Minibinder design against an Ottowia H-NS family protein

The target was an H-NS histone family protein from Ottowia, possibly a single domain of it. Its sequence: MSASLSELLARRKELQAQIEVARQAELSTALGEIARIVEQYGIKRAQLLTVLTRKSKDAKYRDPVTGTTWSGRGRAPAWLAHKDRREFLITRQDAASASAADASAGEHQVA

The site ran along a helical face of the target, through a short loop and into the next helix. The starting design was a 68-residue minibinder with this sequence: SIEELRKEYRAYERIQRRAKRRLRRLEREGSPEAKESIEKLKVLLEQIPVQKQILRIQILLDINDENQ

This is the structural model for those sequences.
């Protein structure tokens, strides 16, 4: 005997409410653990900002002139239109700079 | 400033206590008209602990930055 659509939707709503309560509680617990680590080790704001900047992985491409980034989703920005996107990859720019690279190939600083 | 962040933290504590009291009163009364208010209070009470931890982290970072 299958449950009605109405019964299934009501059960989904109840489970979703329970999941949200648990998610908020677990998030609060996790943030509390972060607070204790920050206090215990004297972590500075600049140290955290360095981690967060490095982990900005939604940005895939960078305009090396302006520093503007783009995720690669949607319509390409003007600074990338009609150009080889591979030259604008953040990972490629950073790798080229680490090689102490020949600047003639458009390679730039390490990020 | 640290003082402003601590003030916000204390404000959340007051909001939390008031929301708990109001929620208890509304559930005891059982009025159908209070259904939306009860739901809003429950959501608020679920979110406040996260906001308090965010403020606590911000306070600790400011304290650590001042202890150069």
């Amino acid at each position: 005997m299958s449950a009605s659509l109405s019964e299934l939707l009501a059960r989904r709503k109840e489970l979703q409410a329970q999941i949200e309560v648990a998610r908020q509680a677990e998030l609060s617990t996790a943030l509390g653990e972060i607070a204790r680590i920050v206090e215990q080790y004297g972590i500075k704001r600049a140290q955290l900002l360095t981690v967060l900047t490095r982990k900005s992985k939604d940005a895939k491409y960078r305009d090396p002139v302006t520093g503007t980034t783009w995720s690669g989703r949607g319509r390409a920005p003007a600074w990338l239109a009609h150009k080889d996107r591979r030259e604008f990859l953040i990972t490629r720019q950073d790798a080229a700079s680490a090689s102490a690279a020949d600047a003639s190939a458009g390679e730039h600083q390490v990020a | 400033s640290i003082e402003e962040l601590r003030k916000e933290y204390r404000a959340y504590e007051r909001i939390q206590r008031r929301a708990k009291r109001r929620l208890r009163r509304l559930e005891r009364e059982g009025s159908p008209e209070a259904k939306e208010s009860i739901e809003k209070l429950k959501v608020l009470l679920e979110q406040i602990p996260v906001q308090k931890q965010i403020l606590r982290i911000q306070i600790l970072l400011d304290i650590n930055d001042e202890n150069q």

The binder's second helix made the contacts. Its V50, I57 and L61 covered a largely hydrophobic strip that included target L27, L31, I34, V38 and L48. Binder N64 hydrogen-bonded to the target's backbone around the loop, while binder D62 and D65 formed salt bridges with target R45.

Every structure and effect on binding here came from computation, not experiment. Each step mutated the parent, meaning the best design so far, and was compared with it.

In step 1, K42R yielded a binder predicted to grip the target about as firmly as the parent. Neither lysine nor arginine made lasting contact from this position on the second helix, and the mutation was dropped.

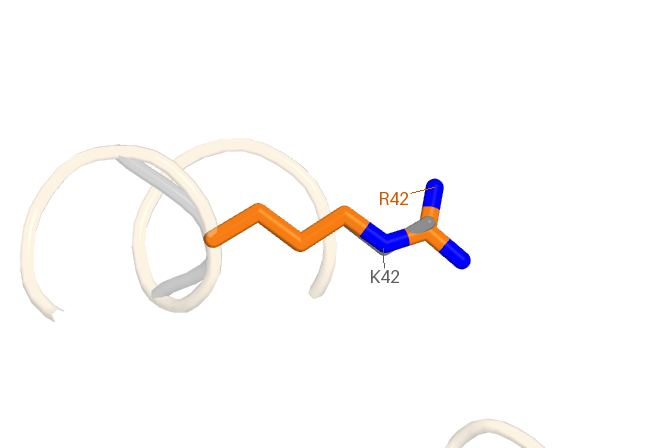
Binder K42R, with no target residue near enough to draw; close-ups show old side chains gray, new ones orange and target residues blue. The close-ups each come from a single predicted structure, whose polar contacts are dashed; the discussion ignores those that don't recur across predictions.

In step 2, the binder bearing Q53M+L60S was modelled to engage the target less tightly than the parent. Methionine kept the glutamine's contacts with target L31 and G32 but lost S28. Binder L60 had rested against target A35 and E39, which the small, polar serine only brushed. A new salt bridge from binder R56 to target E39 apparently did not compensate, and the mutations' separate effects were unknown.

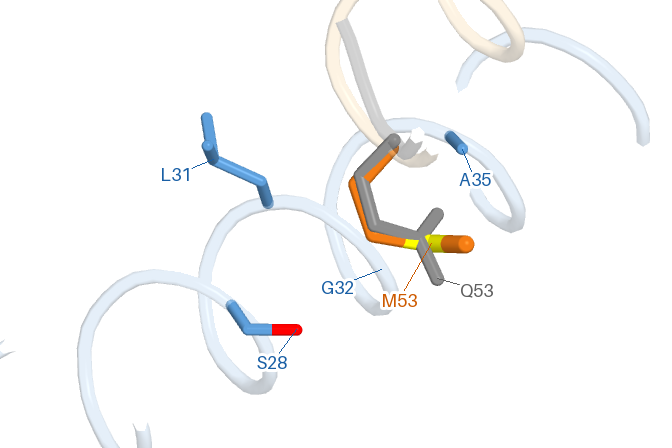
Binder Q53M beside target S28, L31, G32 and A35.

In step 3, V50H+L61E appeared to leave predicted affinity far lower. Binder V50 had sat against target Q24, L27 and S28, and L61 against target V38, R45 and L48. The variant could not be placed reliably, so its contacts were unknown. A bulky polar ring and a negative charge probably suited the hydrophobic strip poorly, though either alone might have caused the loss.

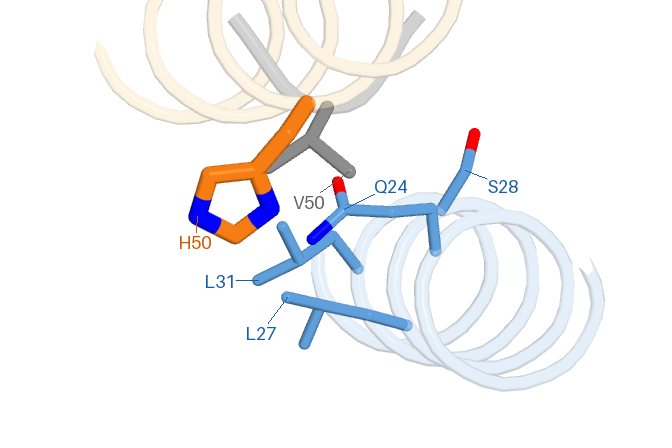
Binder V50H, laid onto the parent's pose, with target Q24, L27, S28 and L31.

With Q58L+D65E introduced in step 4, computed affinity fell. Binder position 58 only grazed target R45 before and after. D65 had made a salt bridge with R45 and a hydrogen bond to its backbone, whereas the longer glutamate merely skimmed target K44. Binder N64 also lost its backbone bond to K44. These polar losses plausibly outweighed new contacts from binder L61 to target I43 and K44.

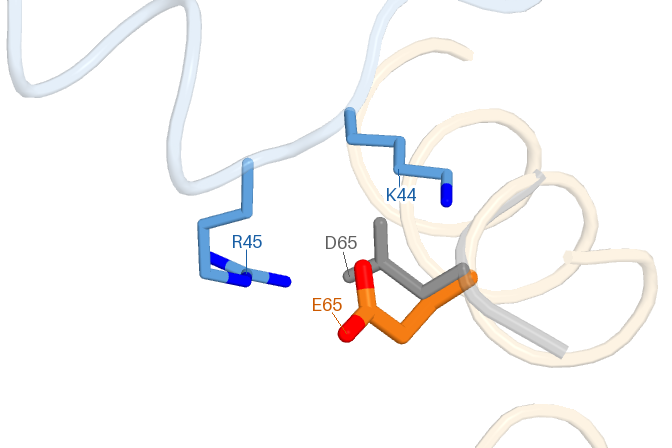
Binder D65E near target K44 and R45.

In step 5, P49A was predicted to strengthen binding. Both residues only just reached target S28, but binder E46 gained contact with target A25, and binder Q47 with target Q24. Proline lacks the backbone NH that helical hydrogen bonding needs, so removing it may have let the second helix settle better. Although binder E39 came near the like-charged target E14, this design became the parent.

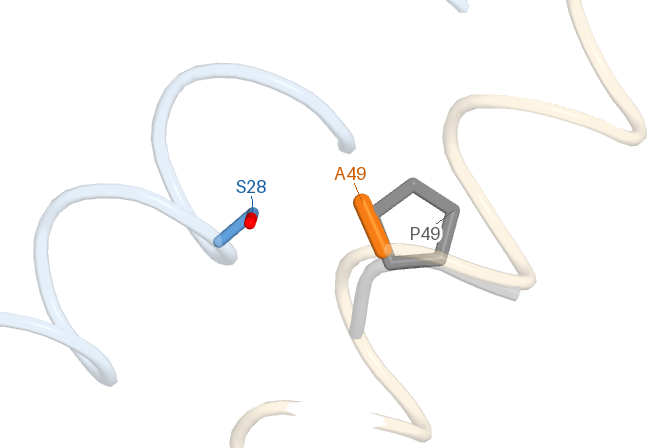
Binder P49A next to target S28.

In step 6, A49Y+I57F gave a binder expected to hold the target far less firmly than the parent. Binder A49 had been marginal, but I57 had nestled among target L31, I34 and A35. No trustworthy pose emerged for the variant. One or both aromatic rings may have been too large to fit between the helices.

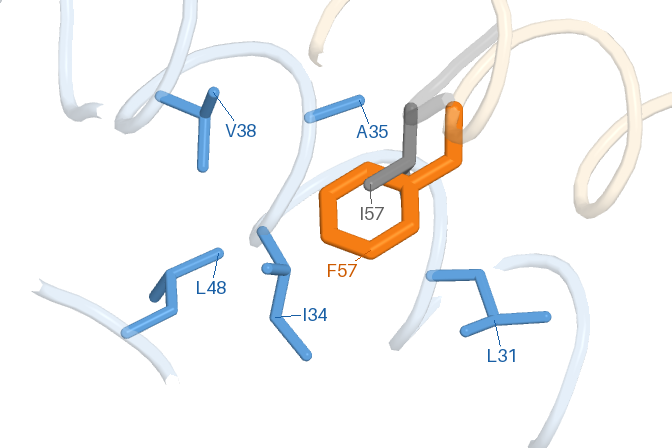
Binder I57F with target L31, I34, A35, V38 and L48.

In step 7, the binder carrying E4A+K20Q was predicted to engage the target about as tightly as the parent. Both positions lay on the binder's first helix and had no sustained target contact before or after, so removing their charges probably mattered little. The parent stayed.

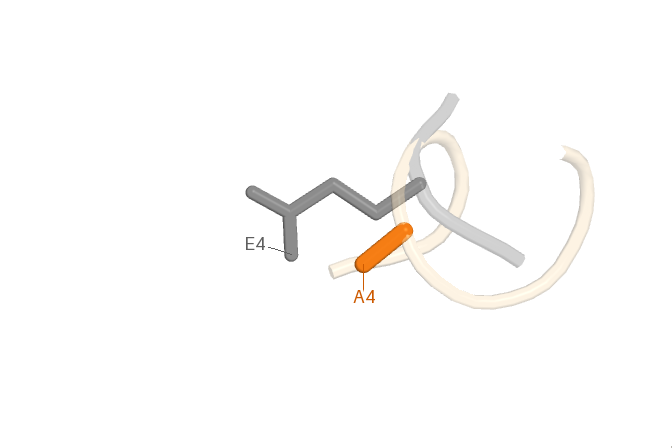
Binder E4A, with no target residue close enough to show.

In step 8, V43L+Q58D seemed to leave modelled affinity higher. Binder V43 had met only target V21, while the longer leucine reached E20 too. Binder Q58 had scarcely met target R45, but D58 formed a salt bridge and a backbone hydrogen bond with it. Binder Q68 gained contact with target K44, while binder D65 lost its salt bridge to R45 and binder Q53 its contact with target S28. Wider packing and the new charge pair could each have helped, and both mutations passed into the new parent.

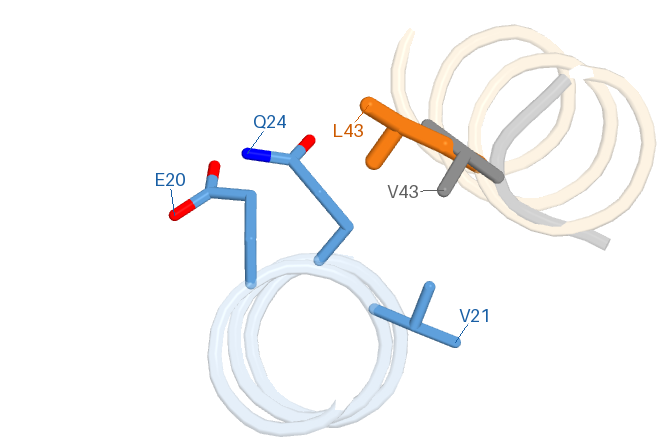
Binder V43L with target E20, V21 and Q24.

With binder E39Q introduced in step 9, predicted affinity held roughly steady. The glutamate had made glancing contact with target E14, and the glutamine did so with target A17 and Q18. Any repulsion at this edge was probably too weak to matter, and the mutation was not kept.

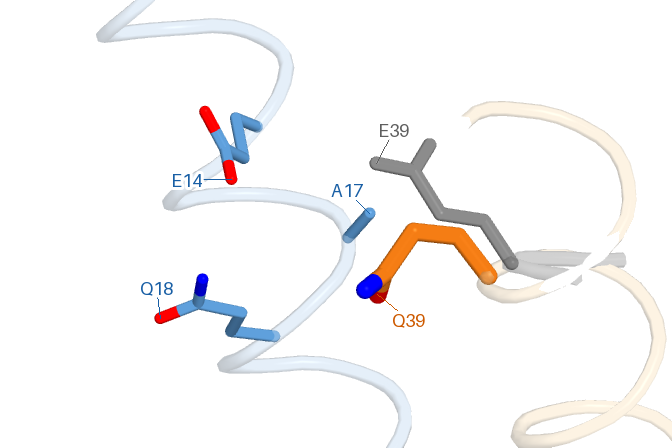
Binder E39Q near target E14, A17 and Q18.

In step 10, V50L was predicted to weaken binding. Leucine kept the valine's contacts with target L27 and S28 but exchanged Q24 for L31. Binder E46 also shifted from target Q24 to V21. Since this mutation stood alone, it suggested that the compact valine fitted here better than a larger hydrophobic side chain.

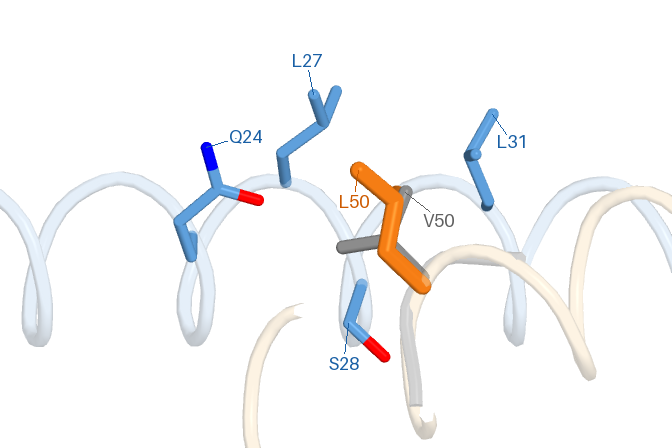
Binder V50L among target Q24, L27, S28 and L31.

In step 11, Q53K+Q68L produced a binder computed to grip less firmly than the parent. Lysine lay against target L31 and G32 as glutamine had, while leucine at the binder's tip gave up Q68's contact with target K44. Binder R56 again paired with target E39. The lost contact or the charge placed beside a nonpolar surface could have explained the decline.

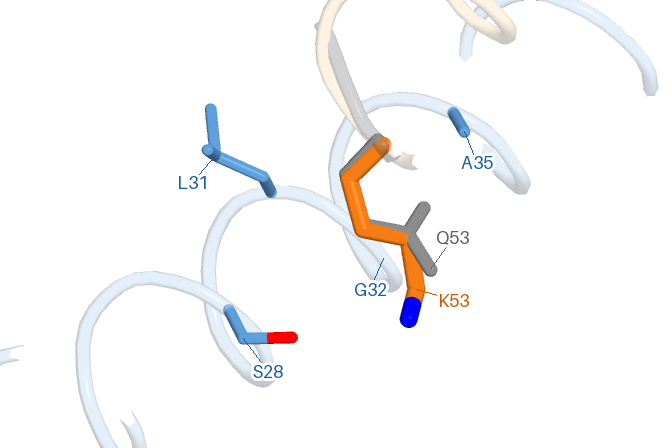
Binder Q53K with target S28, L31, G32 and A35.

In step 12, the binder with L60A was modelled to engage about as tightly as the parent. Alanine traded the leucine's contacts with target A35 and E39 for one with V38, and the salt bridge from binder R56 to target E39 appeared again, perhaps offsetting the smaller side chain. L60 was retained, but its bulk looked dispensable, so size alone probably did not explain step 2.

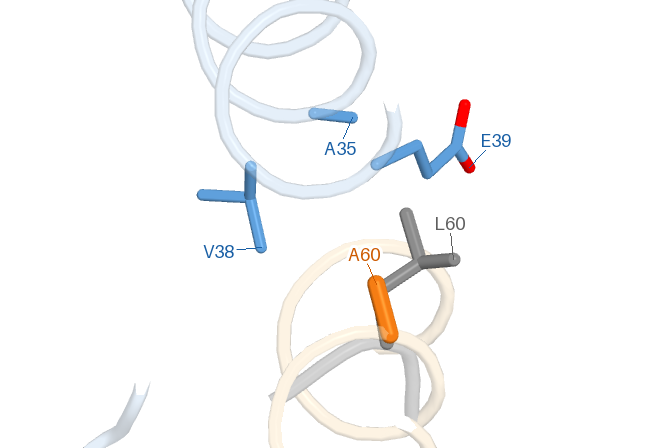
Binder L60A beside target A35, V38 and E39.

In step 13, K42R+Q53N appeared to leave predicted affinity about where it was. Binder position 42 just skimmed target V21 with either residue. Asparagine at 53 kept target L31, lost G32, and hydrogen-bonded to the side chain and backbone of target S28. The new bonds brought no evident net gain, and neither mutation was adopted.

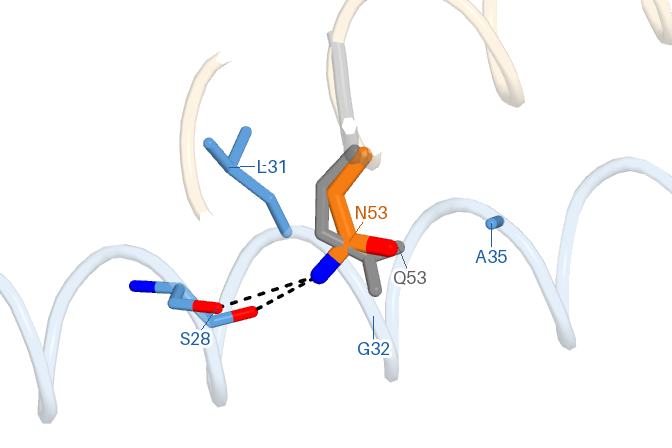
Binder Q53N with target S28, L31, G32 and A35.

With V50I+D65V introduced in step 14, modelled affinity fell. Isoleucine met target Q24, L27 and S28 as valine had, though binder Q47 lost Q24. Valine at binder position 65 could not make the aspartate's hydrogen bond to the backbone of target R45 and lost contact. This echoed steps 4 and 10, but did not show which mutation mattered more.

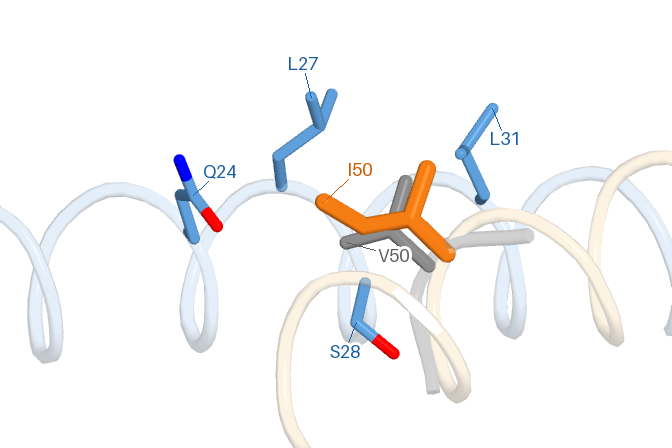
Binder V50I against target Q24, L27, S28 and L31.

In step 15, E3P was predicted to leave binding essentially unchanged. Neither residue held contact with the target, and proline is usually tolerated in a helix's first turn, unlike in mid-helix at binder position 49. The parent was kept.

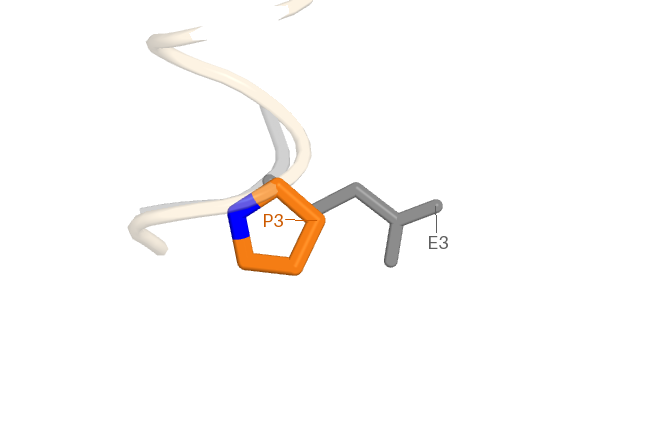
Binder E3P, with no target residue within drawing range.

In step 16, K42R on its own again yielded a binder expected to grip about as firmly as the parent. Both long, positive side chains only grazed target V21, and the mutation was left out.

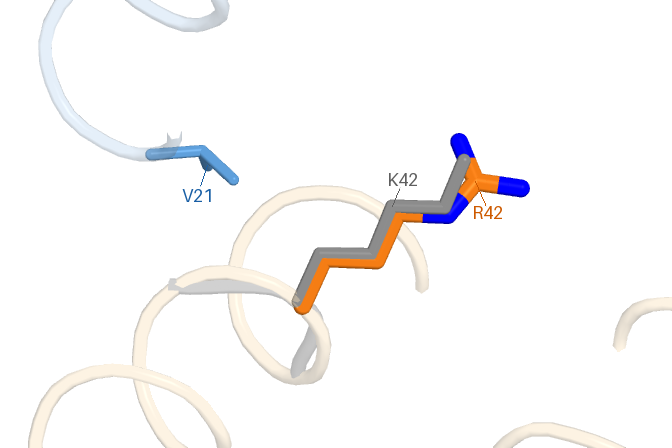
Binder K42R near target V21.

The best design came from step 8 and carried V43L+P49A+Q58D. It had a confidently modelled interface and was predicted to bind far better than the start. Its sequence: SIEELRKEYRAYERIQRRAKRRLRRLEREGSPEAKESIEKLKLLLEQIAVQKQILRIDILLDINDENQ

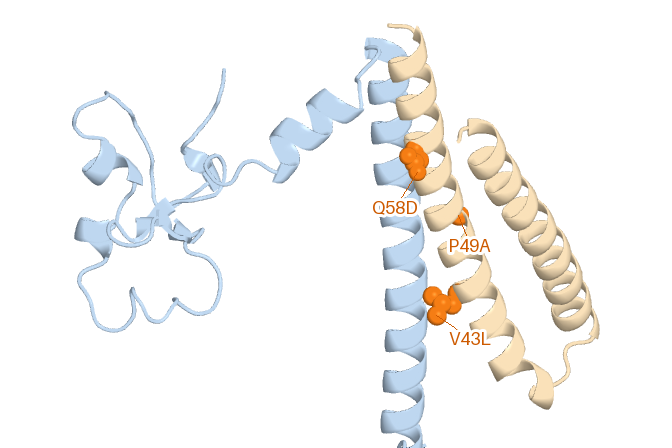
The final complex, with the target pale blue, the binder pale orange and side chains that differ from the start as orange spheres.

Overall, the predictions favored an unbroken binder helix laying closely fitted aliphatic side chains along the target's hydrophobic strip: V50 at target L27, I57 at L31 and I34, and L61 at V38 and L48. Binder L43 extended this face to target V21, and alanine was preferred to proline at binder position 49. At the loop end, they favored short polar side chains, with binder D58 and D62 pairing with target R45 and binder N64 and D65 bonding to the target's backbone. Binder position 53 accepted either neutral amide, position 60 accepted alanine, and the changes tried at 3, 4, 20, 39 and 42 mattered little.

The predictions argued against enlarging binder V50. On the weaker evidence of paired mutations, they also disfavored replacing binder D65, methionine or lysine at 53, aromatic rings at 49 or 57, and a negative charge at 61.